The binder covers a largely helical, largely nonpolar surface of the ArsD family arsenic metallochaperone from Carnobacterium divergens, along with neighbouring loops. It is a nanobody, with recognition loops CDR1, CDR2 and CDR3, numbered here sequentially and not by an antibody scheme. Every structure and every gain or loss in binding below comes from computation, with no measurement to back it.

Target sequence: MINIVYYIHEDDRVIEESINFLAFQTINNSDYQKNYTILKNEKFKTSIKYINLKNIDVINKNIKELIKKEKNCLPMVTINDNLFCKKRILTIKELSKLLDIGFNIQEQEDF

Starting nanobody: DVQLQASGGGSVQAGGSLRLSCVASQNLSSFFFVGWYRQVPGSQRERVALILFGETKYAGSVEGRFTISRDNAKNSIYLQMNNLKPEDSAVYYCRAGNDNDYWGQGTQVTVSS

The predicted pose of the binder on its target:
């Protein structure tokens, strides 16, 4: 099971308008993930962690240490608790390949 | 570079219908995301409809009245607008992409009561 977690500054409005974030929001939906399980016979999980000064102490220790060590390391993405990228989110193409989806759940067309 | 050309706007009375078209200069079939946005002068551009990863989503104010579709063979994105209301008056912009983000120049829709 693939677990994708986004770590985003609470006030990052530029990220929220991007096509890449819209793609993540599309799959970050319980009905979408239910249909994915039915059609692919596989599961995935997603979450978005909005980071602020009040909640930095309750997040994963490794992520907390990265934020403290490197300014402007957000946004960050972890896949199965491993850091995948920082200073960006996944692209539409990366999400497509990771979940084996294309124009719809069953379509597996590469670009 | 990809260019998007929006058309099909015009003036119509409330209750009427319009069909907006957006033609891409290159293979639309290479883009996962397609969408329509609208803007009234002095306001932020708002999302009206999109297709991505097999999902079709609409703004609540247009759901049930508007239909987005795409025809990859014609490199075209459409917005069928039925039961138009004066509050639907705006400049409508098409948008498409994957990692890159392309916008049309807009087409005016004016709905009179």

Each design makes one swap in the baseline, the best nanobody so far, and is compared with it.

Problem. What does G54S, in CDR2 of the starting nanobody, do?

Solution. Predicted binding is weaker. The glycine makes a backbone hydrogen bond with target F103, whereas serine only grazes target G102 and N104. The pose shifts, and binder F53 loses its backbone bond to target Y32. There may be little room for a side chain here.

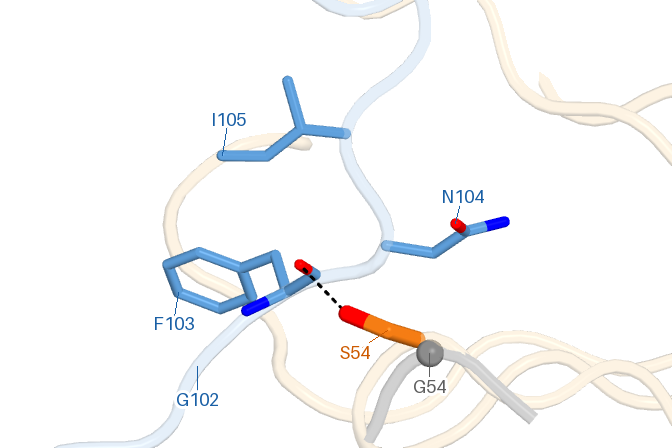
G54S near target G102, F103 and N104, with the old residue gray, the new one orange and the target blue. Throughout, dashed lines are the polar contacts of just the one model drawn; the description keeps to bonds found in a majority of the models.

Problem. How does G54T fare at the same position?

Solution. Predicted binding is much weaker, and no reliable pose emerges. Branched threonine probably suits glycine's close approach to target F103 even less than serine does.

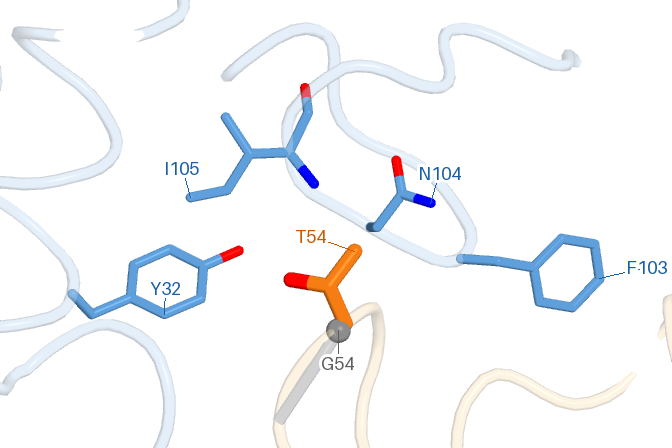
G54T laid onto the baseline pose, near target Y32 and F103.

Problem. What follows from F32L in CDR1?

Solution. Predicted binding is stronger, and this design becomes the baseline. Leucine keeps target I92 and S96, gives up G102, F103 and F111, and adds K93. The pose shifts: binder F33 moves from target L22 to I92, binder L50 reaches target I19, and binder L52 reaches target L22. Although binder F53 and G54 lose backbone bonds, the smaller side chain may let the nonpolar surfaces settle together better.

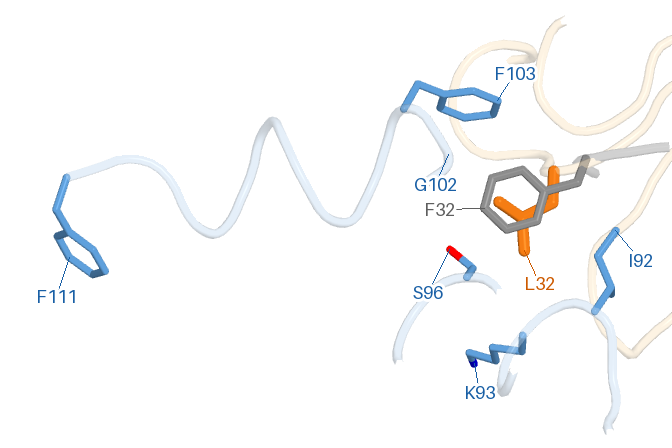
F32L with target I92, K93, S96 and F103.

Problem. What happens with F53W in CDR2?

Solution. Predicted binding is far weaker. Phenylalanine sits among target A23, I27, Y32, I92, L95, S96 and I101. Tryptophan keeps most of these, adds T26 and hydrogen-bonds to S96, but leaves target Y32, while binder L52 loses target L22. The larger ring probably fits this pocket poorly.

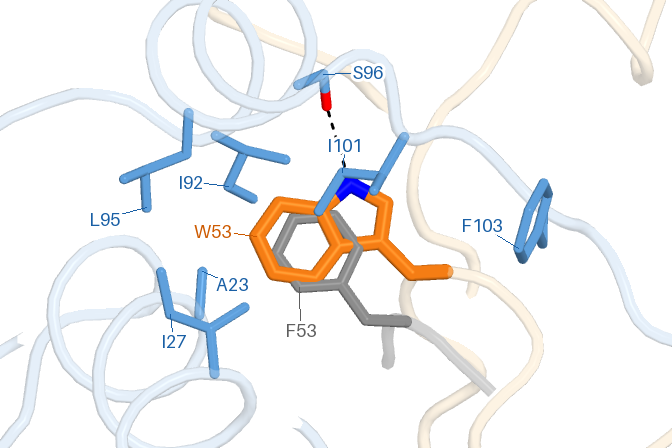
F53W among target A23, I27, L95, S96 and I101.

Problem. What is the effect of L52Y in CDR2?

Solution. The swap gives much weaker predicted binding, with no trustworthy pose. Leucine lies against target L22, A23 and I92, a nonpolar patch that may not accommodate a long ring tipped with a hydroxyl.

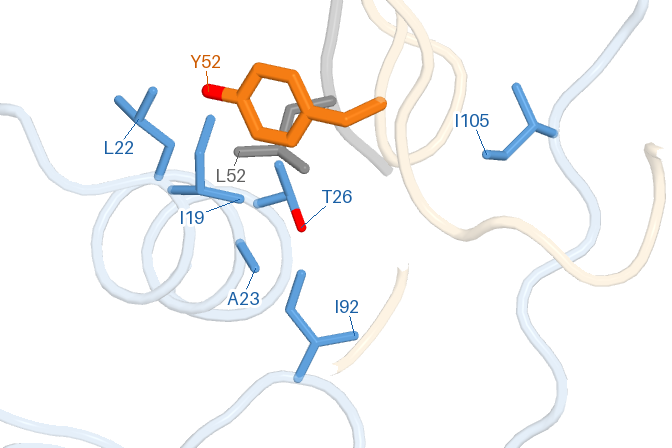
L52Y near target L22, A23 and I92.

Problem. How does L50M in CDR2 compare?

Solution. Predicted binding is about the same, so the baseline stands. Methionine rests on target I19 just as leucine does, consistent with their similar size and nonpolar character.

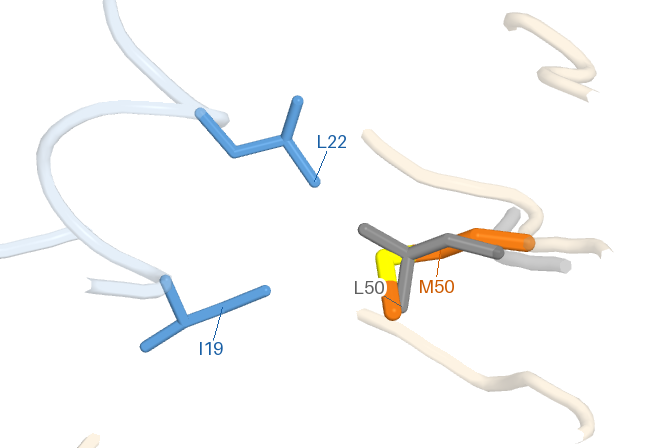
L50M beside target I19 and L22.

Problem. What does S29W in CDR1 do?

Solution. Binding is predicted to be weaker. Serine only brushes target F103, and tryptophan merely extends that light touch to N104 and Q106. Binder L50 gains target L22, so the contacts do not readily explain the decline.

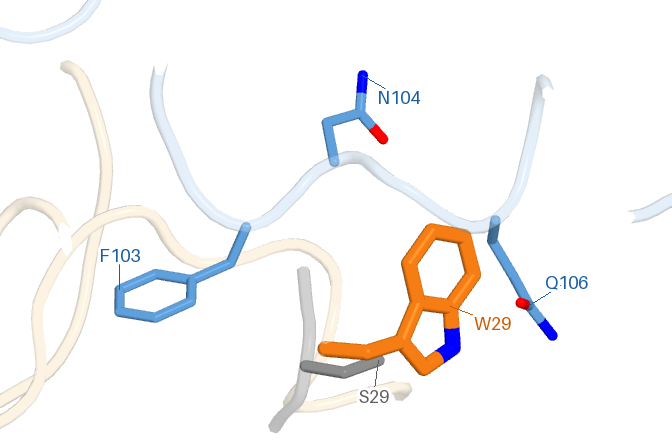
S29W near target F103, N104 and Q106.

Problem. What comes of D99Q in CDR3?

Solution. Stronger binding is predicted, and the new baseline carries both F32L and D99Q. Aspartate and glutamine each lie against target K93. The gains appear elsewhere: binder L32 reaches target E109, and binder V34 and I51 meet target F103. Removing a negative charge may ease the approach to the target's acidic tail, though the contacts do not establish this.

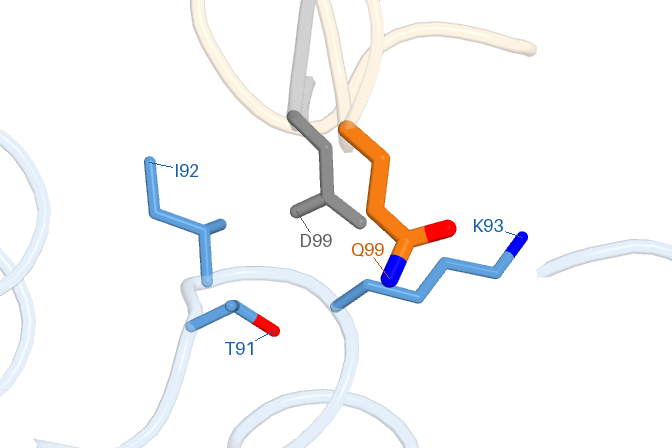
D99Q beside target T91, I92 and K93.

Problem. How does L52Y fare on this baseline?

Solution. Predicted binding is again far weaker, and the nanobody cannot be placed with confidence. Leucine still covers target L22, A23 and I92, and tyrosine presumably remains too bulky for them.

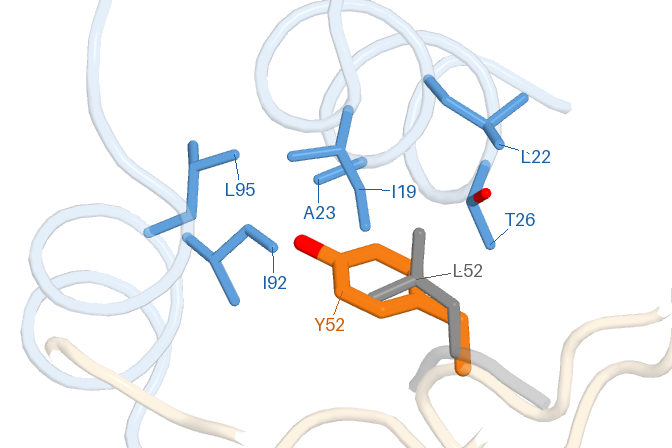
L52Y laid onto the baseline pose, near target L22, A23 and I92.

Problem. What happens with L50K in CDR2?

Solution. Much weaker binding is predicted, without a dependable pose. In this baseline, leucine touches target I19 and L22. Lysine would bring a charge to those hydrocarbon side chains, which is probably costly.

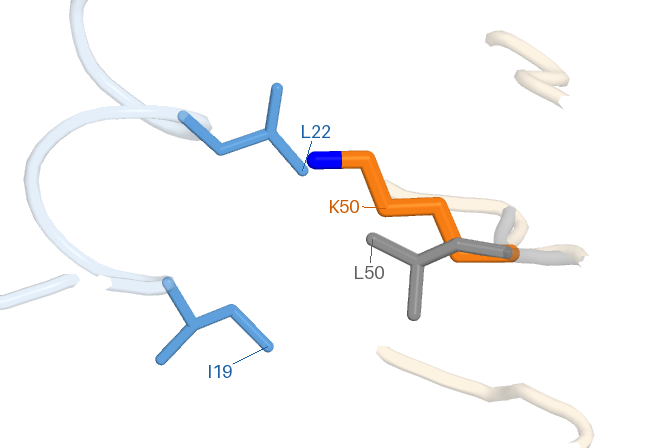
L50K laid onto the baseline pose, beside target I19 and L22.

Problem. What is the effect of L32Y in the binder's CDR1?

Solution. Predicted binding becomes far weaker. Tyrosine keeps target I92, K93 and S96 but loses G102 and E109, and a new hydrogen bond from binder R70 to target N104 does not compensate. Together with the original phenylalanine, this suggests that a ring fits less well than leucine.

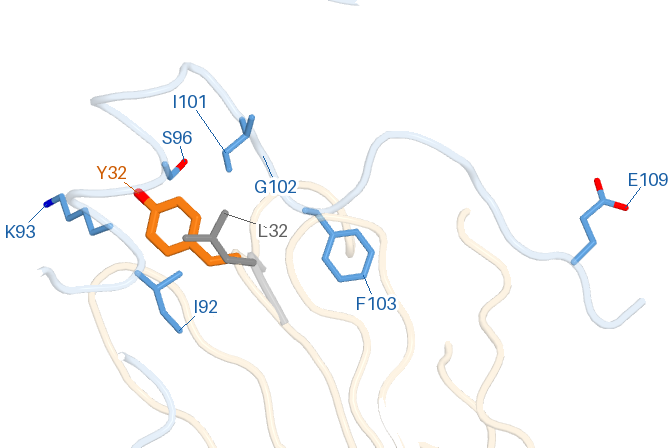
Binder L32Y with target I92, K93, S96, G102 and E109.

Problem. How does L50V in CDR2 compare?

Solution. Its predicted binding is much weaker. Valine loses target I19 and scarcely reaches L22. Binder R95 picks up target I19, but the binder contacts that arrived with D99Q disappear. Given the methionine and lysine results, this position seems to need both reach and nonpolar character.

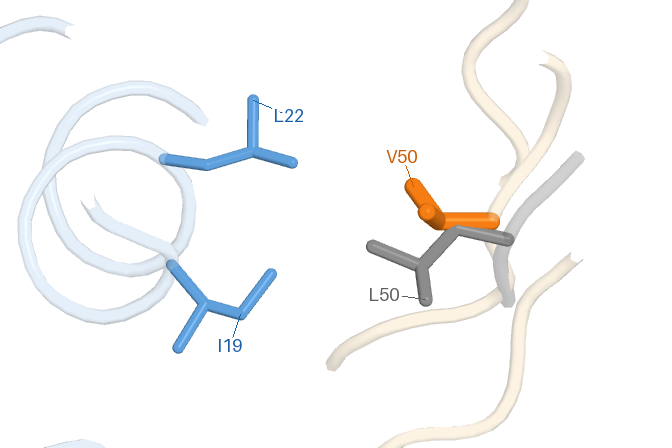
L50V beside target I19 and L22.

Problem. What does F53N in CDR2 do?

Solution. Predicted binding is far weaker. In this baseline, binder F53 fills its pocket and makes backbone hydrogen bonds to target Y32 and F103. With asparagine the nanobody adopts a different pose, in which this residue lies only against target T26. A small polar side chain apparently cannot anchor the loop, so the pocket seems selective for both size and chemistry.

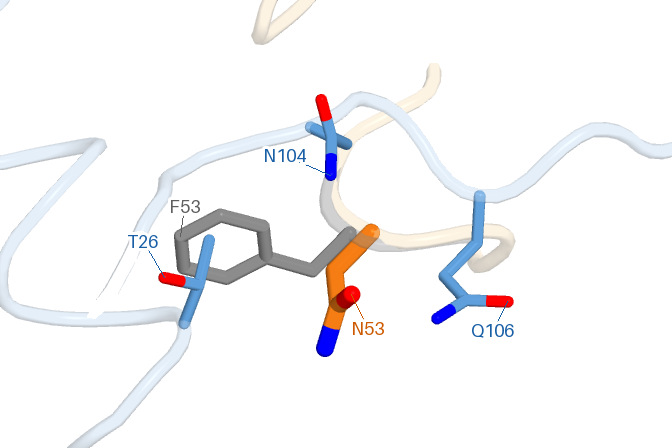
F53N near target T26, N104 and Q106, with the old binder laid onto the new pose.

Problem. What follows from N98S in CDR3?

Solution. Predicted binding is essentially unchanged, and the swap is not kept. Asparagine skims target I92, while serine skims I92, E109 and F111. Neither appears to contribute much.

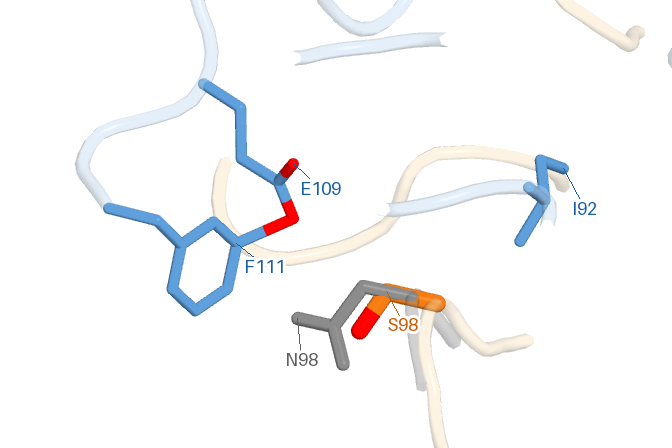
N98S near target I92, E109 and F111.

Problem. How does E55I in CDR2 fare?

Solution. Weaker binding is predicted. Both side chains lie against target T26 and Y32, but binder F53 loses its backbone bond to target F103, and binder L32 loses target E109. Branching close to the backbone may disturb the loop.

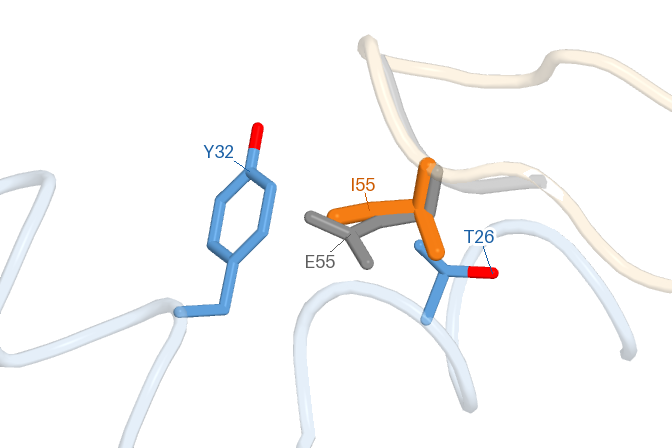
E55I against target T26 and Y32.

Problem. What comes of I51N in CDR2?

Solution. Predicted binding is much weaker. Isoleucine rests on target F103, whereas asparagine meets target I105 instead. Binder F53 loses its backbone bond to target F103, and binder L32 loses target G102 and E109. The nonpolar contact probably helps hold this target loop in place.

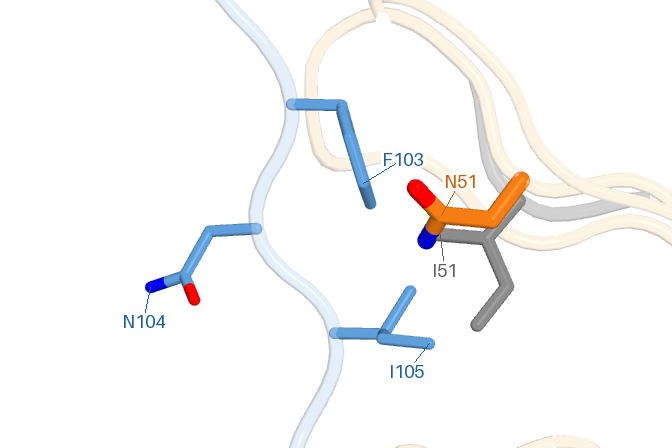
I51N near target F103, N104 and I105.

Problem. What happens with L32K in CDR1?

Solution. Binding is predicted to be far weaker, and no convincing pose is found. Leucine's neighbours include target I92, K93 and E109. Although lysine might pair with the glutamate, a charge beside the other two is probably unwelcome. Of the residues tried here, compact, nonpolar leucine fares best.

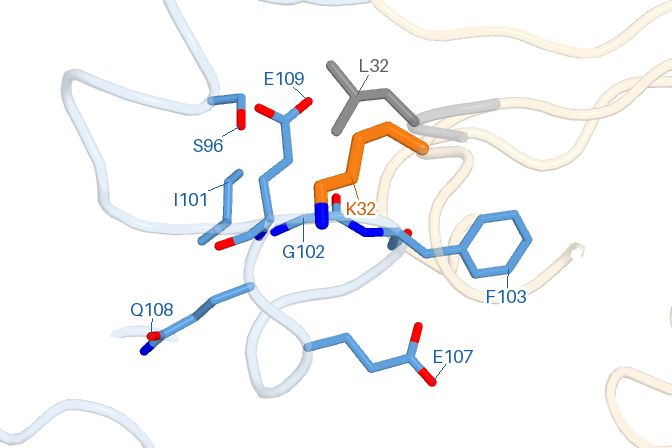
L32K laid onto the baseline pose, near target S96, G102 and E109.

Problem. What does F33I in CDR1 do?

Solution. Predicted binding is weaker. Phenylalanine spans target I19 and I92, but isoleucine holds only I19. Binder L32 trades target E109 for F103, binder V34 loses target F103, and binder L50 loses target I19. The ring's reach seems to matter.

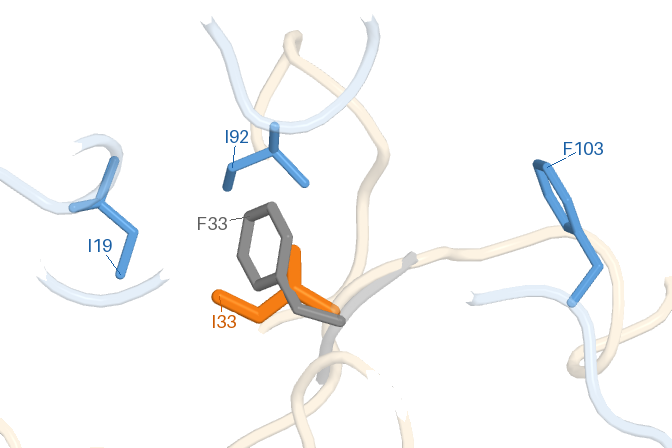
F33I with target I19, I92 and F103.

Problem. How does F33L compare with the baseline?

Solution. Far weaker binding is predicted. Leucine also keeps target I19 and loses I92, while binder L32 loses target K93 and E109, and binder V34 loses target F103. Neither aliphatic replacement bridges the gap, although the contacts do not clearly explain why leucine costs more.

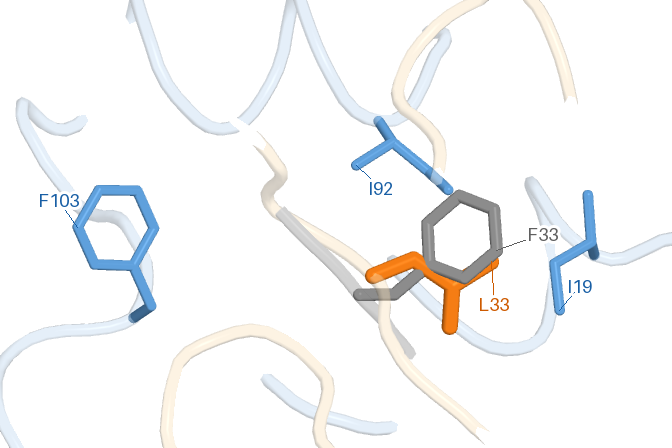
F33L with target I19, I92 and F103.

The best design overall carries F32L and D99Q. Its predicted binding is far stronger than that of the starting nanobody, and its modelled interface is moderately confident.

Final nanobody: DVQLQASGGGSVQAGGSLRLSCVASQNLSSFLFVGWYRQVPGSQRERVALILFGETKYAGSVEGRFTISRDNAKNSIYLQMNNLKPEDSAVYYCRAGNQNDYWGQGTQVTVSS

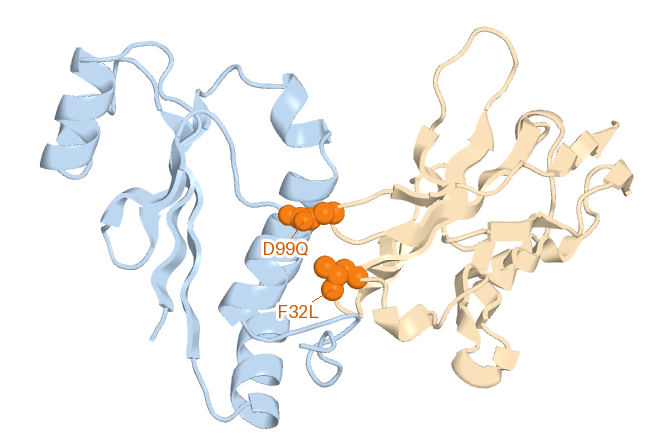
The final complex, with the target pale blue, the binder pale orange and the side chains at F32L and D99Q as orange spheres.

For this target, the predictions favor a closely fitted nonpolar core built mainly from CDR1 and CDR2. Binder F53 fills the pocket lined by target A23, I27, Y32, I92, L95 and I101, and binder F33 bridges target I19 and I92. Leucine suits binder positions 32 and 52, and leucine or methionine suits position 50, over target I19 and L22. Binder I51 supplies a nonpolar partner for target F103, and binder G54 allows a backbone bond to it.

Around that core, the predictions prefer glutamine to aspartate at binder position 99 and glutamate to isoleucine at 55, while 98 accepts asparagine or serine. They argue against lysine at binder positions 32 and 50, asparagine at 51 and 53, bulkier side chains at 29, 32 and 52 to 54, and shorter ones at 33 and 50.